User: The target is an antibiotic biosynthesis monooxygenase from a Gammaproteobacteria bacterium, possibly just one domain of it, and the binder is a nanobody.

Target sequence: MAVVLTGYIKVSRSERRVIQQHLAQHIQNTRQEAGCLAFEVNQSAEDDCVFTVFECFKDQAAFESHQARVKVSLWGEISRNAERVYSIETRDAATSVKAL

Starting nanobody: QVQLVESGGGLVQAGGSLRLSCAASRRIGERFAVAWFRQAPGKEREFVAKIQWRFGFPTYGDSVKGRFTISRDKGKNTVYLQMDSLKPEDTAVYYCAAHELRPYRIVTEEDYYWGQGTQVTVSS

This is the structural model for those sequences.
């Protein structure tokens, strides 16, 4: 079952610039992970301290491996005080068919 | 908790448009998302679109991307689904559902507050 994360992070005004400076490398590093199917982070046009996040990983193991790598990465350090507001879901096209 | 009521469903010709509405019985919290799901007869429920309440950031399922637009009006406590370029395969019961956003927590169907659904039928 794929893991899909949607949401945003919000950072302080004082941290915004360093987040912007390291974002491209974080995206590149994440997209190179074997189980990463999609990874998008974009600064909001409405609030430059808010960055929208979309992630898709092939399974829960890939998602957990990503989280473990990020935790010890430079990105993990510079973003550790960010407010993270996420919806994390599994998606499985083969799930059983049931009436509501 | 919150009650959701869908409206705007109906019969439409292929290529046409419909707009669904989802009204909430109480103010939706800033840390909530509202989603549309659909279920056709004999098929599993399918994710359609989701919008985050605070900033209005949308996400779409692959089958509807580019044709459907989700939006919300905080003042009316309502979420909309604009469905354009409708196809017969879009025929389904469309459900509005809401859940609280939390970091590192995988959402299950039990975490959603579900509406009762509205029927959309697209004729060829």

Where does it sit?

Expert: Mainly on the target's strands, around T6 to K10, V50 to F54 and E83 to R91. Numbering runs sequentially along each chain, without an antibody scheme. All structures and binding effects here are computed predictions, not measurements.

User: The binder's I106, in CDR3, touches the target's I88, E89 and T90. Is I to V at position 106 predicted to be beneficial, detrimental or neutral?

Expert: Neutral. Valine keeps I88 and E89 but loses T90, suggesting that contact contributes little. The parent sequence stays.

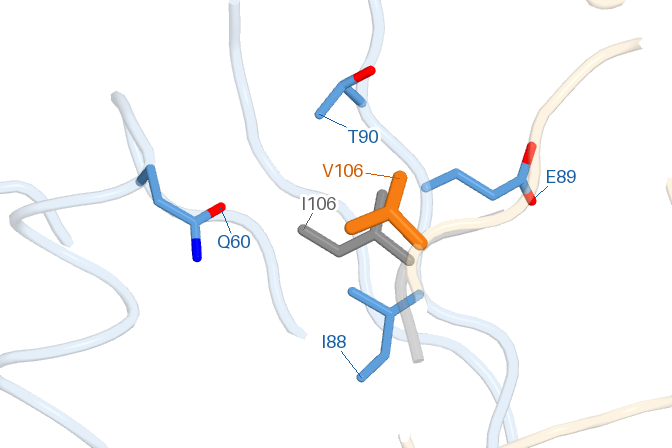
I to V at binder position 106 near Q60, I88, E89 and T90, with the old side chain gray, the new one orange and target residues blue. Each close-up shows one of several predicted models, with close polar atoms joined by dashes; the discussion ignores those that don't recur across predictions.

User: In CDR2, F55 rests against the target's Y8 and V50. Is F to W at position 55 worth synthesizing for tighter binding?

Expert: No, it is predicted to bind far worse. No reliable bound structure emerges, perhaps because the larger indole does not fit there.

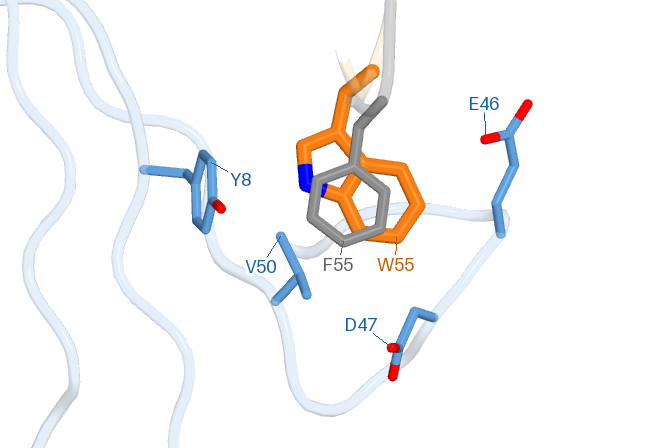
F to W at position 55, with target Y8, D47 and V50.

User: CDR3's V107 makes a backbone-to-backbone hydrogen bond with the target's I88. Is V to P at position 107 an upgrade?

Expert: No, it's a predicted downgrade, and the binder's placement becomes uncertain. Proline has no amide hydrogen and restricts the backbone, so it probably disrupts that pairing.

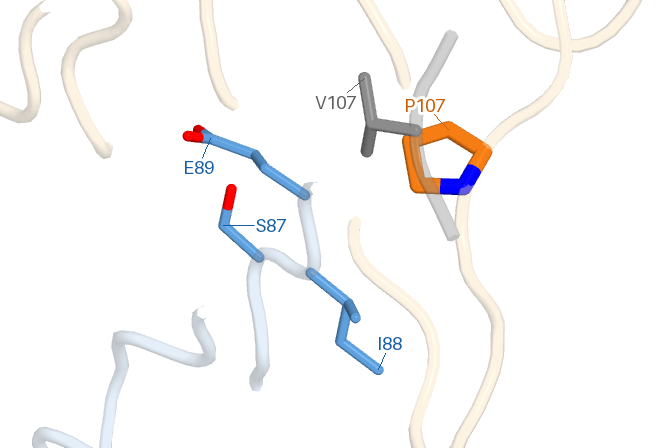
V to P at position 107, with target S87, I88 and E89.

User: Y112, also in CDR3, hydrogen-bonds to the target's E89. Would you tag Y to L at position 112 better, worse or a tie?

Expert: Far worse in the prediction, with no dependable binding arrangement. Leucine has no hydroxyl to offer the carboxylate, though losing the ring may matter too.

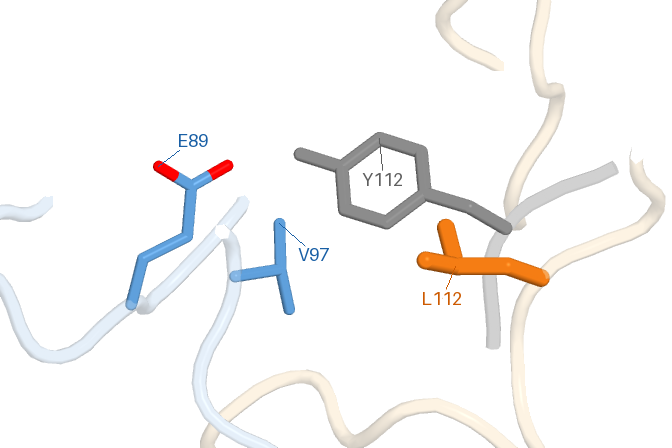
Y to L at position 112, with target E89 and V97.

User: CDR3's H99 lies against the target's S87 and hydrogen-bonds to it. Is binding lower or higher after H to Y at position 99?

Expert: Much lower, as modelled. The complex cannot be placed with confidence; tyrosine may be too long for the space beside S87.

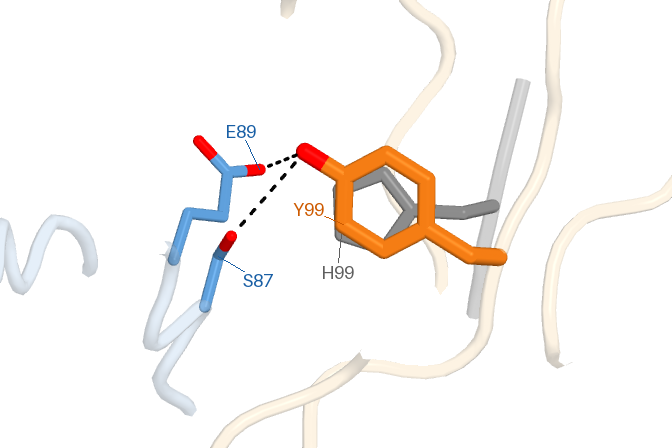
H to Y at position 99, with target S87 and E89.

User: Y104 in CDR3 only grazes the target's Q67, R84 and I88. Which label suits Y to I at position 104?

Expert: Neutral, by prediction. Isoleucine settles against the target's F63, Y86 and I88, but these new contacts bring no clear gain, so tyrosine stays.

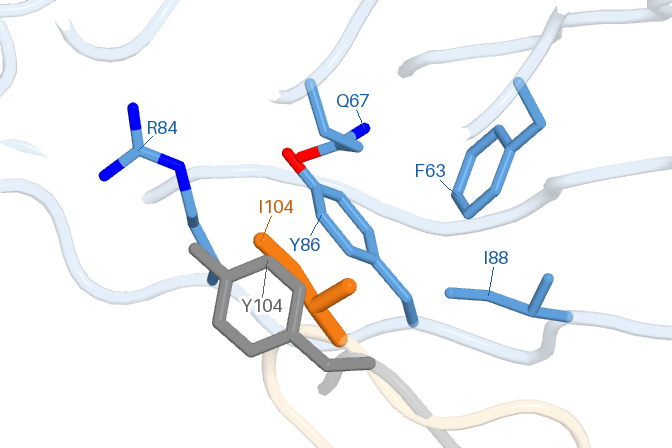
Y to I at position 104, with target F63, Y86 and I88.

User: CDR2's R54 hydrogen-bonds to the target's Y8 and sits near the similarly charged K10. Is R to Y at position 54 worth making?

Expert: No, expect much weaker binding. The prediction finds no convincing docked arrangement. The charge repulsion would go, but a rigid ring probably cannot reproduce arginine's flexible reach to Y8.

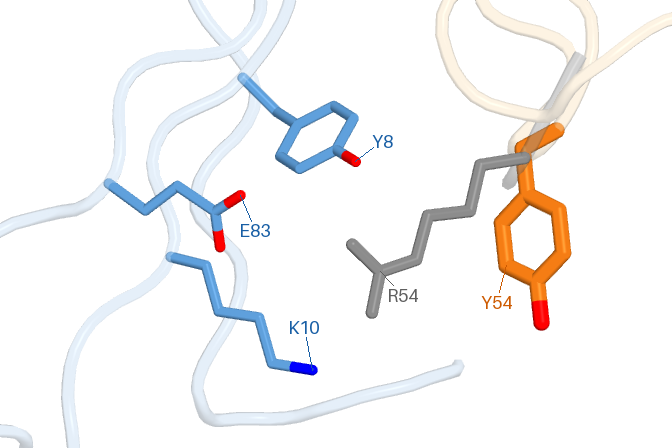
R to Y at position 54, with target Y8, K10 and E83.

User: T59 in CDR2 touches the target's T6. Does T to W at position 59 improve on the parent sequence?

Expert: Yes, it's a large predicted upgrade and joins the parent sequence. Tryptophan covers the target's T6, G7 and F54, probably filling space that threonine leaves open over the strands. Nearby, the binder's K50 gains a hydrogen bond to T6 but approaches the positive R91, and its Q52 shifts from G7 to Y8. The binder's H99 and L101 stop packing against S87.

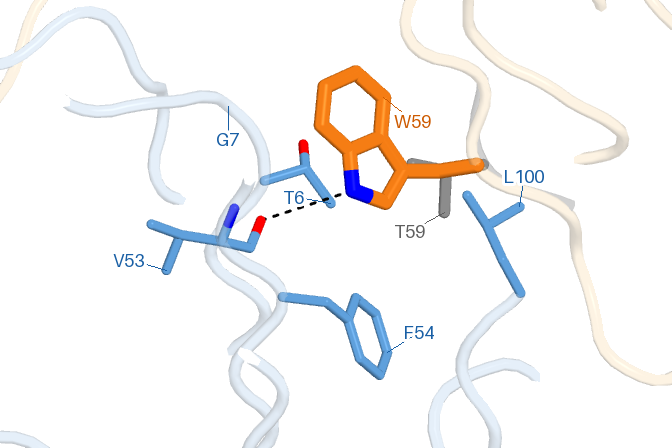
T to W at position 59, with target T6, G7, V53 and F54.

User: CDR2's F57 nestles among the target's Y8, S44, V50 and T52. Better, worse or a tie for F to Q at position 57?

Expert: Far worse, as computed. Glutamine merely brushes T52. A flexible polar side chain apparently cannot replace the ring's broad contact with this patch.

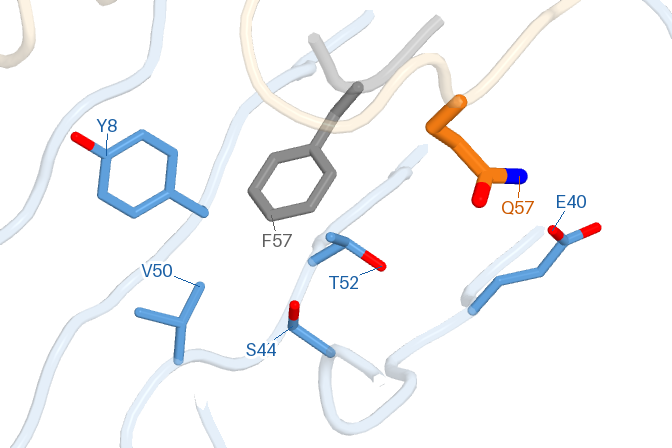
F to Q at position 57, with target Y8, S44, V50 and T52.

User: Back to F55, against the target's Y8 and V50. Does binding rise or fall with F to L at position 55?

Expert: It is predicted to fall. Leucine keeps both partners, and the design even adds contacts from CDR3 to the target's S87 and Q60, so contacts alone don't explain it. With tryptophan also losing, this spot seems to suit phenylalanine's size and flat shape.

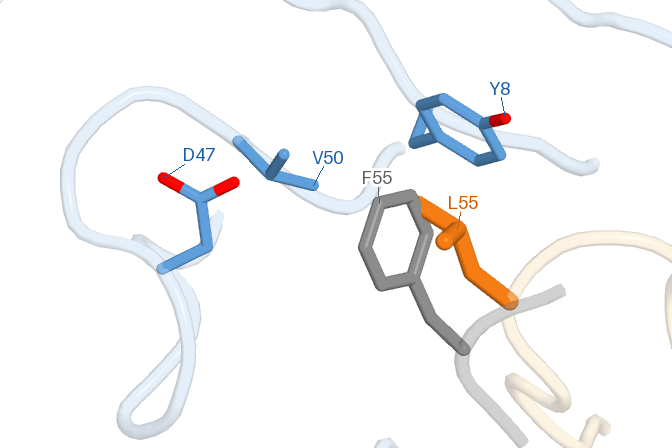
F to L at position 55, with target Y8, D47 and V50.

User: CDR3's L101 touches the target's V85 and Y86. Is L to P at position 101 beneficial, detrimental or neutral?

Expert: Beneficial in the prediction, and it is carried forward. Proline keeps both contacts. The binder's H99 packs against S87 again and its K50 moves away from R91, although its R102 loses a backbone hydrogen bond with Y86. A compact residue that stiffens the loop may suit this spot.

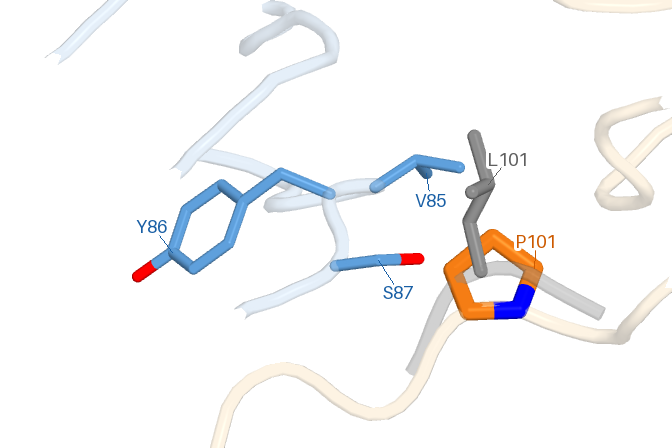
L to P at position 101, with target V85, Y86 and S87.

User: P101 now sits against the target's V85 and Y86. Would P to F at position 101 be worth synthesizing?

Expert: No, it is expected to bind far worse. Phenylalanine adds S87 and restores R102's backbone bond, but the binder's R31 loses its packing against V85 and its K50 nears R91 again. The bulky ring plausibly nudges the interface out of position.

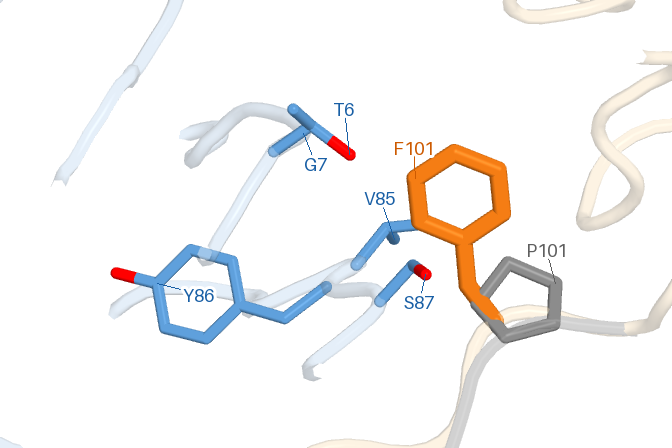
P to F at position 101, with target V85, Y86 and S87.

User: I106 still touches the target's I88, E89 and T90. Is I to Y at position 106 an upgrade?

Expert: No, it's a sideways move in the prediction, so isoleucine stays. Tyrosine reaches the target's V3, Q60 and F63, keeps I88 and T90, and drops E89, while the binder's H99 loses its packing against S87. Taken with valine, this suggests a position tolerant of size.

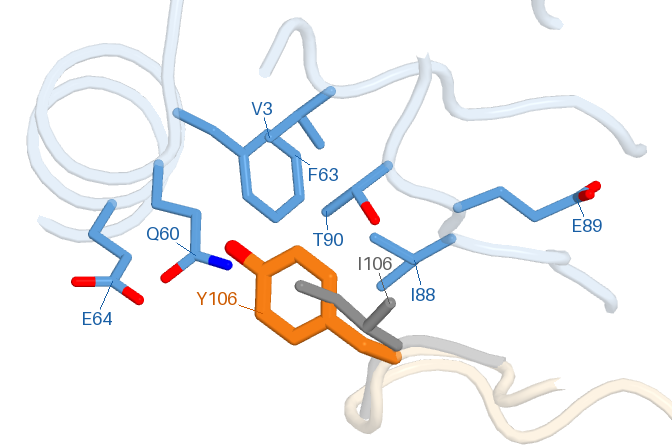
I to Y at position 106, with target V3, Q60, F63, I88 and T90.

User: In the current parent sequence, R54 hydrogen-bonds to the target's Y8, lies near K10 and also forms a salt bridge with E83. How would you tag R to I at position 54?

Expert: Worse, as modelled. Isoleucine scarcely reaches Y8, and the binder's W59 loses a hydrogen bond it has been making to the target's V53 backbone. Giving up arginine's polar bonds probably outweighs relief from K10.

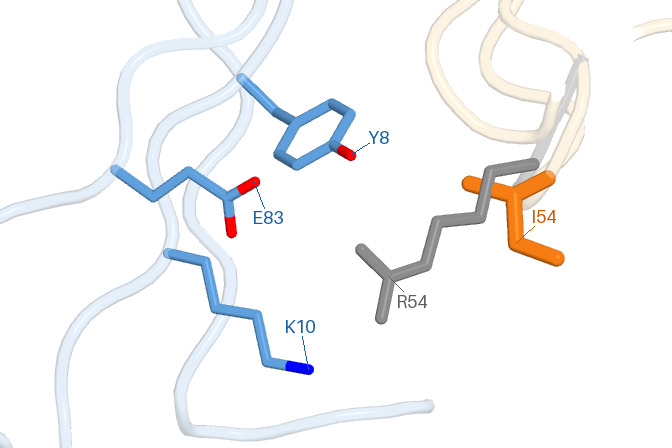
R to I at position 54, with target Y8, K10 and E83.

User: H99 touches and hydrogen-bonds to the target's S87. Is binding lower or higher after H to I at position 99?

Expert: Higher, by prediction, and the change enters the parent sequence. Isoleucine hardly meets S87, but the binder's R102 backbone now hydrogen-bonds to both Y86 and S87, and its K50 bonds to the T6 backbone. Its R54 loses the bonds to Y8 and E83. Unlike tyrosine, a compact side chain may let the loop settle against the strand.

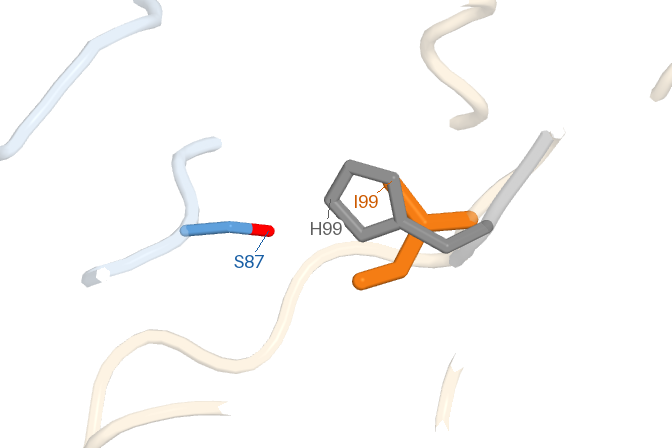
H to I at position 99, with target S87.

User: That leaves R54 with only its proximity to the target's K10. Which label fits R to L at position 54?

Expert: Predicted neutral, so arginine stays. Leucine just skims Y8, and W59 again loses its bond to V53. Arginine has no polar bonds left to give up here, which may explain the milder result, though the three replacements are made in different parent sequences.

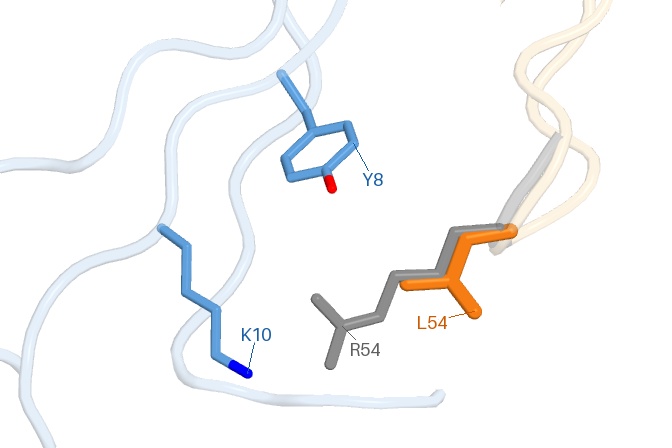
R to L at position 54, with target Y8 and K10.

User: Which design comes out best overall?

Expert: The one combining T to W at position 59, L to P at position 101 and H to I at position 99. It is predicted to bind far better than the start, with a confidently modelled interface.

Final sequence: QVQLVESGGGLVQAGGSLRLSCAASRRIGERFAVAWFRQAPGKEREFVAKIQWRFGFPWYGDSVKGRFTISRDKGKNTVYLQMDSLKPEDTAVYYCAAIEPRPYRIVTEEDYYWGQGTQVTVSS

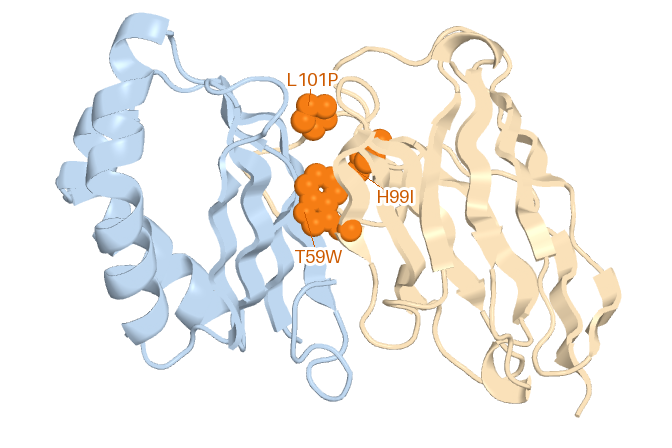
The whole final complex, with the target pale blue, the binder pale orange and the changed side chains as orange spheres.

User: What does this target want from a binder?

Expert: The predictions favor aromatic cover from CDR2: tryptophan at 59 over the target's T6, G7 and F54, and phenylalanines at 55 and 57 against its Y8 and V50. They also favor CDR3 lying along the target's Y86 to E89, with backbone hydrogen bonds from R102 and V107, tyrosine at 112 for E89, and compact isoleucine and proline at 99 and 101. The binder's R31 salt bridge to E83 and K50 bonds to T6 are present too, but no change tests them.

The predictions argue against bulky rings at 99 and 101, proline at 107, leucine at 112, glutamine at 57, and leucine or tryptophan at 55. At 54, they favor keeping arginine where it makes polar bonds. Positions 104 and 106 tolerate the changes tried, and extra contacts there bring no predicted gain.